Biochemist: The target is a BACON domain-containing protein from Chloroflexota, possibly a single domain of it. The site spans several strands and nearby loops, and the binder is a helical miniprotein of 94 residues.

Target sequence: MNNYNGEPPPPILSQNLLDFGSLRQGESKTLQEQISNTSNQAMLWHADTDVKHWLTIDKGAGTLQPGQQEIVHVRVDTSSLAIGNHKATLIFSAEGDASSKSVEVAVTLAVTPPPL

Starting binder: SEKEIEREYKEGMKEVKKIKRKRIRNLLRFMYNFVVNGIPNIDETQLKAVDILEQRLVNLIKKEGVSEEEAKNALRIMERIRKMVDKGLAELAQ

Predicted starting complex, target first:
């Protein structure tokens, strides 16, 4: 007997791009992302990223009951980044039968020189 | 502790890749990622989710009718994941 009561849809995100804009080297900035469960079943989710040294998320896994949403905070820290443009991918995944259901979020920023 | 978690993840994922039954392999991969990304902020809701995932794995192993060896391997991986949860809880209690 399959204990799944169907597969949930992919997580619903309020935005698929987190554009941090321009930051001076050494600055940090936080943006919000909303993850929602529009299904009739509890959604177990996790978030991964392809970079960890300058991109962090305050909650990397959680549970959303049917119809619930939550805000997560995505932070960049430019202290170790070279001047120029930087990109990363944040991936939100929910439990699935054959594979995880995932949505990618692009992360972009430009690092400018610090003040003299 | 972050380095230790990364090492455990890499080693555990090597074992997950050896699981032949796709549905069991995929669930174990999800469980590893759920725990690794959740440990810094693990709470009661996430602990209940891990319990649910473990029960689902046990049920899936039974349903899929895999060999005794594959069942033992899948359960060993589940135990590694539980140990990561226990370590994360111990560190947060400090």
């Amino acid at each position: 007997m399959n204990n799944y009561n169907g597969e949930p849809p992919p997580p619903i995100l309020s935005q698929n791009l987190l554009d941090f804009g321009s930051l001076r080297q050494g600055e940090s900035k936080t943006l919000q992302e909303q993850i929602s469960n529009t299904s009739n079943q509890a959604m177990l989710w996790h978030a991964d990223t392809d970079v960890k040294h300058w991109l962090t998320i305050d909650k990397g896994a959680g549970t959303l009951q049917p119809g619930q949403q939550e805000i997560v905070h995505v932070r960049v820290d430019t202290s170790s980044l070279a001047i120029g443009n930087h990109k990363a991918t944040l991936i939100f995944s929910a439990e699935g039968d054959a594979s995880s259901k995932s949505v990618e979020v692009a992360v972009t920023l430009a690092v400018t020189p610090p003040p003299l | 502790s972050e380095k230790e978690i990364e090492r455990e993840y890499k080693e555990g994922m090597k074992e997950v890749k050896k699981i032949k039954r796709k549905r069991i392999r995929n669930l174990l991969r999800f469980m590893y990622n759920f725990v690794v990304n959740g440990i810094p902020n693990i709470d009661e809701t996430q602990l209940k989710a891990v319990d649910i995932l473990e029960q689902r794995l046990v049920n899936l192993i039974k349903k899929e009718g895999v060999s005794e060896e594959e069942a033992k391997n899948a359960l060993r991986i589940m135990e590694r994941i539980r140990k990561m949860v226990d370590k994360g809880l111990a560190e947060l209690a400090q």

Structural biologist: Binder helices 2 and 3 face that site. All structures here are models, and every effect on binding comes from calculation rather than experiment.

Biochemist: The first candidate mutates the binder from N to H at position 33, where asparagine rests against target H46. What happens?

Structural biologist: The mutation is predicted to strengthen binding, giving a new working design. H33 keeps that contact and also packs against target D48 and hydrogen-bonds to it, probably because the ring reaches farther.

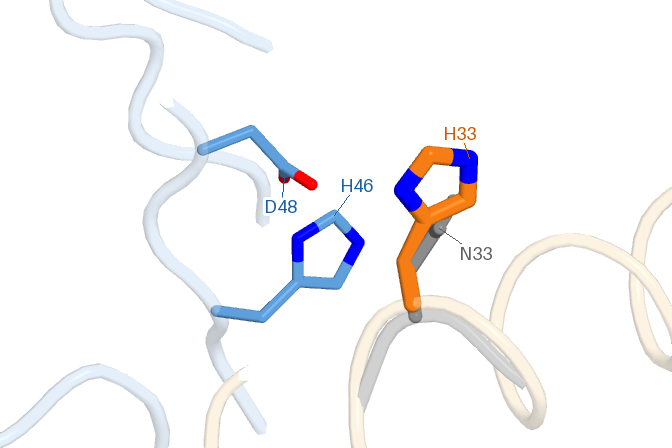
N to H at position 33 beside target H46 and D48, with the old side chain gray, the new one orange and target residues blue. Throughout, dashed lines are the polar contacts of just the one model drawn; only those that persist from model to model count as bonds in the text.

Biochemist: What about N to Q at position 26 with L to Y at position 53? N26 hydrogen-bonds to the target's A98 backbone, and L53 touches its L44.

Structural biologist: That ranks far lower. Y53 adds a hydrogen bond to target E95, but Q26 only grazes A98, and binder F34 loses its packing on target W45. The larger side chains may disturb the fit.

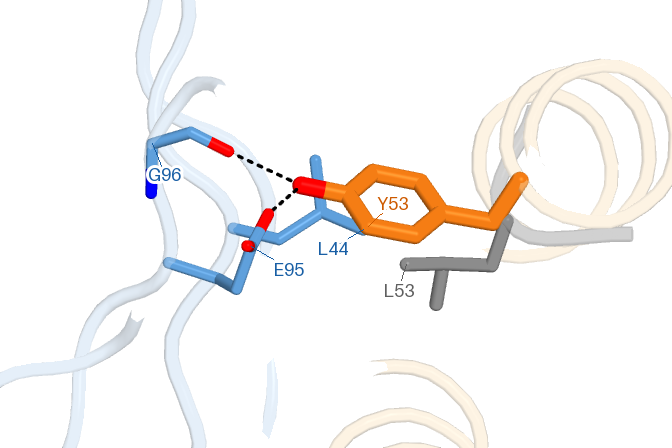
L to Y at position 53, near target L44, E95 and G96.

Biochemist: Next are F to Y at position 34 and T to E at position 45. F34 lies against target W45, A61 and G62, while T45 brushes target T63.

Structural biologist: The predicted effect is positive, and both are carried forward. Y34 preserves the packing and hydrogen-bonds to the G62 backbone, E45 settles against T63, and binder R23 gains a salt bridge to target D97. Either mutation could be responsible.

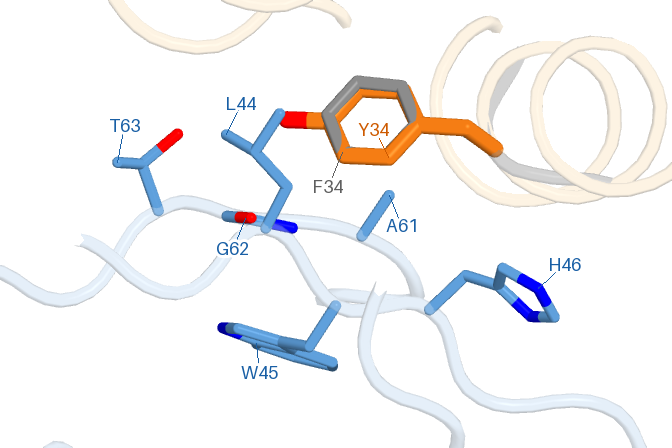
F to Y at position 34, near target W45, A61 and G62.

Biochemist: And H to N at position 33 with Y to N at position 34, the residues bonded to target D48 and G62?

Structural biologist: They are predicted to weaken binding greatly. N33 misses D48, and although N34 bonds to the target's W45 backbone, binder N37 and Q46 lose hydrogen bonds. Small amides probably cannot fill the space the rings occupy.

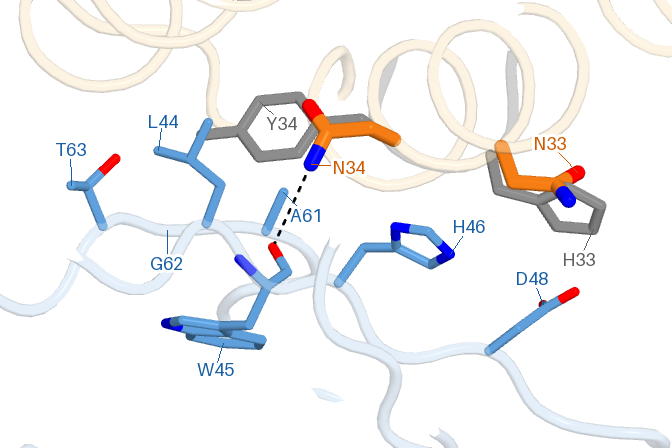
H to N at position 33 and Y to N at position 34, near target W45, H46 and D48.

Biochemist: Take L to F at position 27, F to Y at position 30 and E to R at position 45. L27 touches target E95, F30 covers its L44, H46, A94 and E95, and E45 meets its T63.

Structural biologist: The set is computed to be highly unfavorable. No reliable binding mode emerges, so contacts cannot identify the cause.

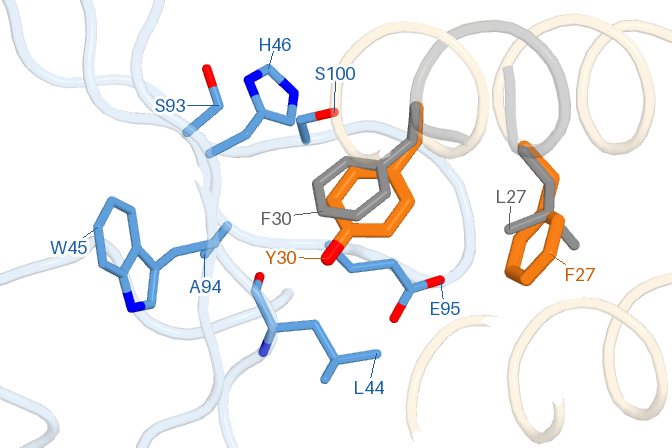
L to F at position 27 and F to Y at position 30, overlaid on the earlier pose near target L44, H46 and E95.

Biochemist: How about R to Y at position 23, Y to W at position 34 and R to Y at position 56? The arginines pair with target D97 and E95 respectively, and Y34 sits against target W45, A61 and G62.

Structural biologist: This candidate ranks far lower, and its placement is uncertain. Removing positive charges beside an acidic loop could hurt, as could tryptophan's bulk.

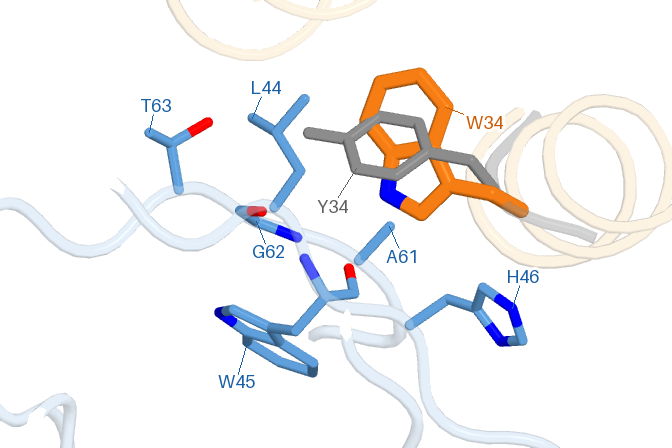
Y to W at position 34, overlaid on the earlier pose near target W45, A61 and G62.

Biochemist: Then come N to W at position 26 and Q to Y at position 46, whose amides bond to the target backbone at A98 and A61.

Structural biologist: Predicted binding is essentially unchanged, so the working design stands. W26 lies against target S99 and S100, while Y46 finds no lasting partner. New packing may offset the lost bonds.

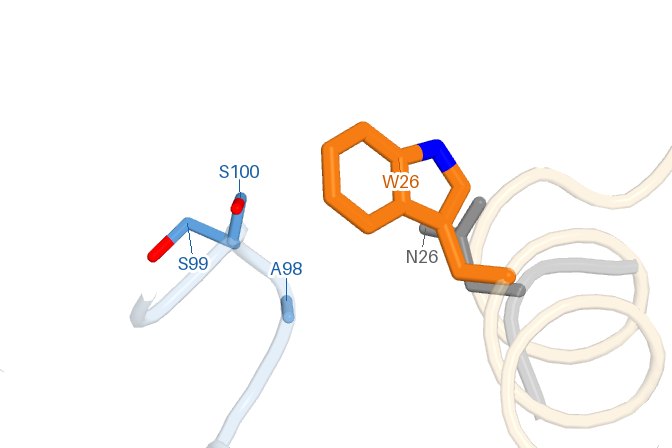
N to W at position 26, near target A98, S99 and S100.

Biochemist: What of E to L at position 15, which has no stable target contact, with Y to F at position 34, which bonds to target G62?

Structural biologist: The pair ranks about level and is not adopted. L15 makes no stable contact either, and F34 retains the packing without the bond. The ring seems more important than its hydroxyl.

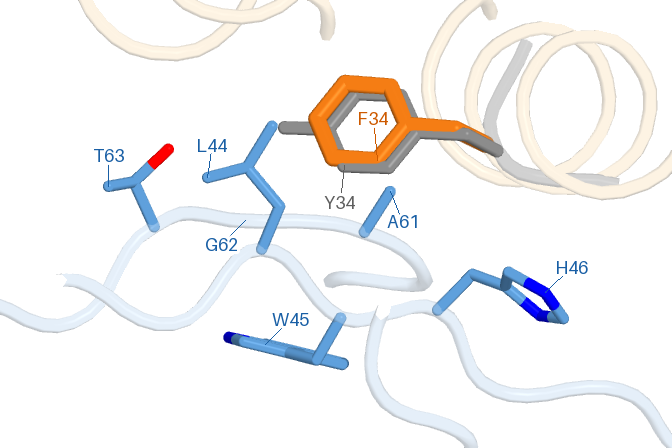
Y to F at position 34, near target W45, A61 and G62.

Biochemist: And D to W at position 43, a binder loop residue with no regular target partner?

Structural biologist: It is predicted to impair binding severely. W43 has no partner either, and binder Y34 even gains contacts, so the interface does not explain this. Aspartate might stabilize the start of helix 3.

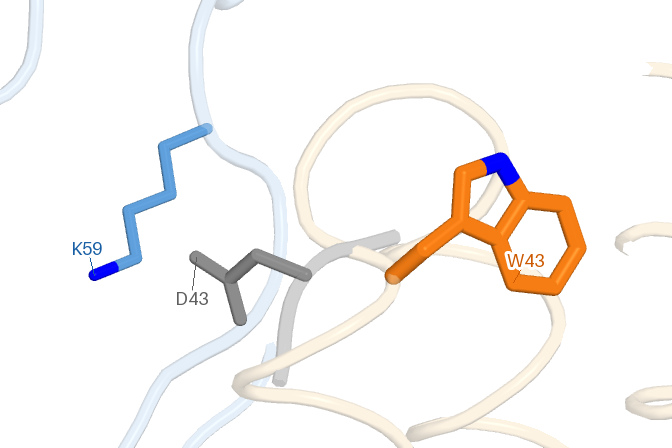
D to W at position 43, with target K59.

Biochemist: Consider H to A at position 33 and R to Q at position 56. H33 bonds to target D48, and R56 forms a salt bridge with target E95.

Structural biologist: The predicted effect is strongly negative. A33 touches only target H46, and Q56 shifts to target Y4. Losing polar links to both acids is a plausible cause.

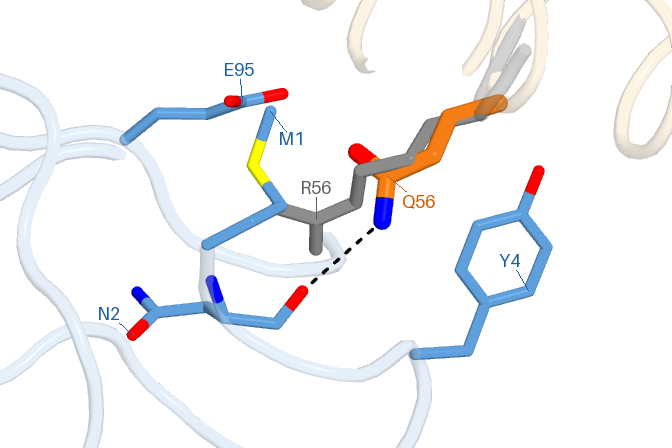
R to Q at position 56, near target Y4 and E95.

Biochemist: How do H to Y at position 33 and E to Q at position 45 fare? H33 contacts target H46 and D48, and E45 touches target T63.

Structural biologist: They rank lower. Q45 still meets T63 and Y33 still meets H46, but both Y33 and binder N37 lack a bond to D48. A ring alone may not be enough at position 33.

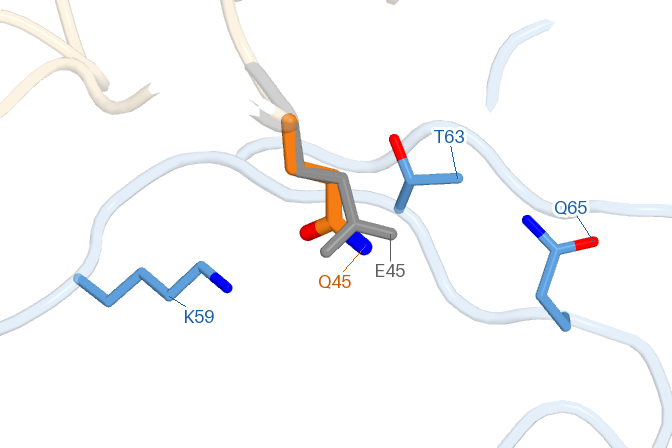
E to Q at position 45, near target K59, T63 and Q65.

Biochemist: Now F to K at position 30 with L to N at position 53. Both original residues press on target L44 and E95.

Structural biologist: These are predicted to weaken binding sharply, and no convincing complex forms. Polar side chains probably suit the greasy surface of L44 poorly.

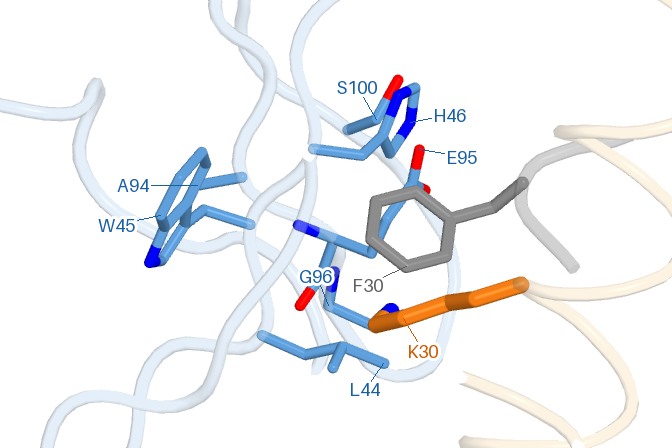
F to K at position 30, near target L44, H46, A94 and E95.

Biochemist: What if F to K at position 30 comes with L to W at position 53, at that same L44 and E95 patch?

Structural biologist: That is also computed to be very unfavorable, without a dependable pose. The shared lysine is suspect, though neither replacement for L53 is cleared.

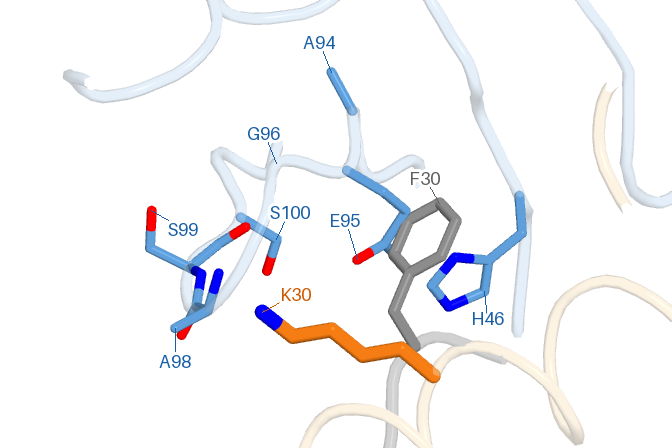
F to K at position 30, near target H46, A94 and E95.

Biochemist: Next, Y to F at position 34 and N to G at position 37. Y34 bonds to target G62, and N37 to the target's A47 backbone and D48.

Structural biologist: The candidate ranks much lower. F34 still packs, but G37 makes only a backbone bond to target G60, and binder H33 loses its D48 bond. Since F34 is tolerated in another candidate, glycine is the likelier cause, removing the amide and perhaps loosening the helix.

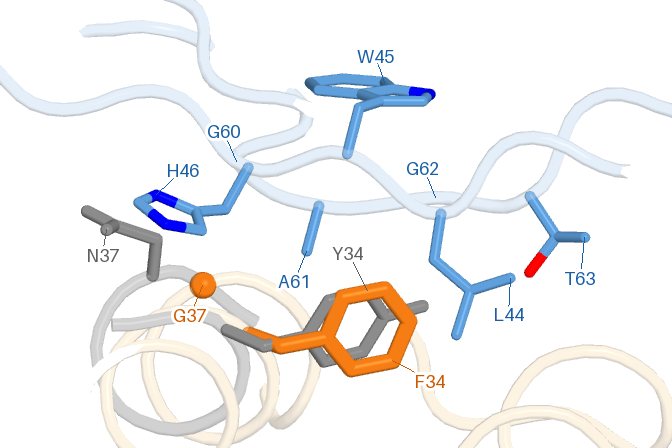
Y to F at position 34 and N to G at position 37, near target W45, G60 and G62.

Biochemist: And E to L at position 15 with R to K at position 56? E15 has no settled target contact, while R56 pairs with target E95.

Structural biologist: Together they are predicted to improve binding, and both enter the working design. K56 keeps the salt bridge, L15 finds no partner, and binder R23 loses its bridge to target D97. Lysine may fit better, but the contacts show no clear reason.

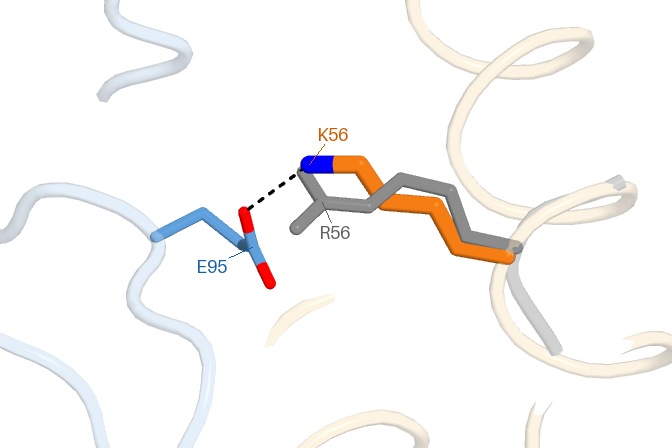
R to K at position 56, beside target E95.

Biochemist: What about H to S at position 33, which engages target H46 and D48, plus A to M at position 49, which touches target L44?

Structural biologist: The predicted effect is large and negative. M49 reaches target T63 as well, but S33 misses D48 and binder Y34 loses its G62 bond. Serine looks too short, and methionine may crowd the tyrosine.

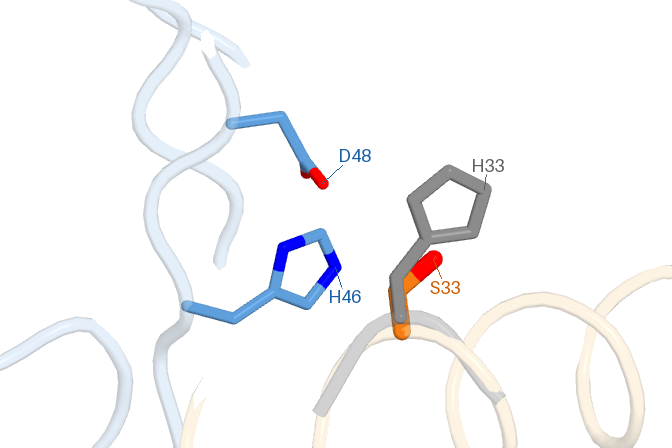
H to S at position 33, beside target H46 and D48.

Biochemist: Then R to M at position 23, L to V at position 27 and D to E at position 43. R23 skims target D97 and A98, L27 touches target E95, and D43 has no consistent partner.

Structural biologist: This ranks higher and becomes the working design. M23 only grazes D97, and V27 and E43 make no persistent contact. Binder K56 now also packs against E95, perhaps using room the valine frees, though no mutation is isolated.

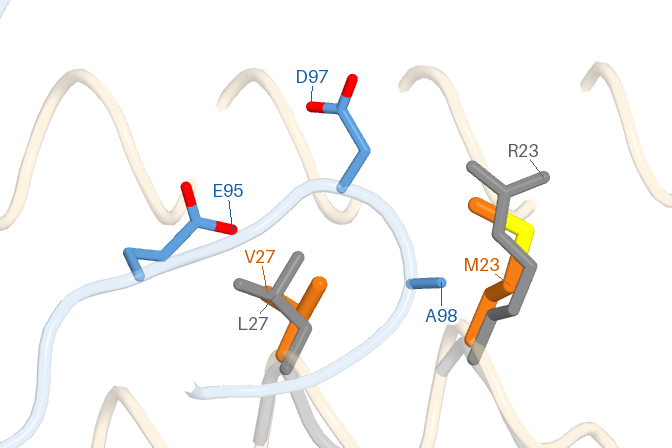
R to M at position 23 and L to V at position 27, near target E95, D97 and A98.

Biochemist: Which design is best overall?

Structural biologist: That last candidate, which ranks far above the start and has a confidently predicted interface.

Final binder: SEKEIEREYKEGMKLVKKIKRKMIRNVLRFMYHYVVNGIPNIEEEQLKAVDILEQKLVNLIKKEGVSEEEAKNALRIMERIRKMVDKGLAELAQ

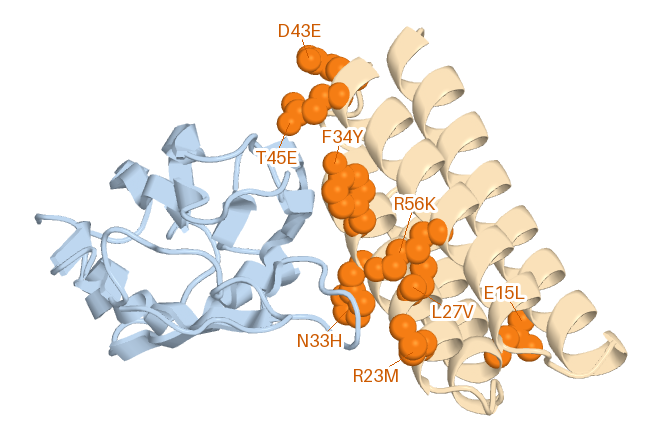
The final complex, with the target pale blue, the binder pale orange and side chains that differ from the start as orange spheres.

Biochemist: So what does this target want from a binder?

Structural biologist: The predictions favor a hydrophobic center: binder F30 over target L44, W45, H46 and A94, binder A49 and L53 against L44, and tyrosine or phenylalanine at position 34 beside target A61 and G62.

Around it, they favor polar partners. Binder H33 and N37 hydrogen-bond to target D48, and positively charged K56 pairs with target E95 and D97. Binder E45 bridges to target K59, despite lying near the like-charged target E70. Binder N26 and Q46 bond to the target backbone but appear replaceable, at least together.

They argue against lysine at position 30, asparagine at 34, glycine at 37, tryptophan at 43, an uncharged residue at 56, and giving up H33. Most of that evidence comes from combined mutations, so blame for any single one remains tentative.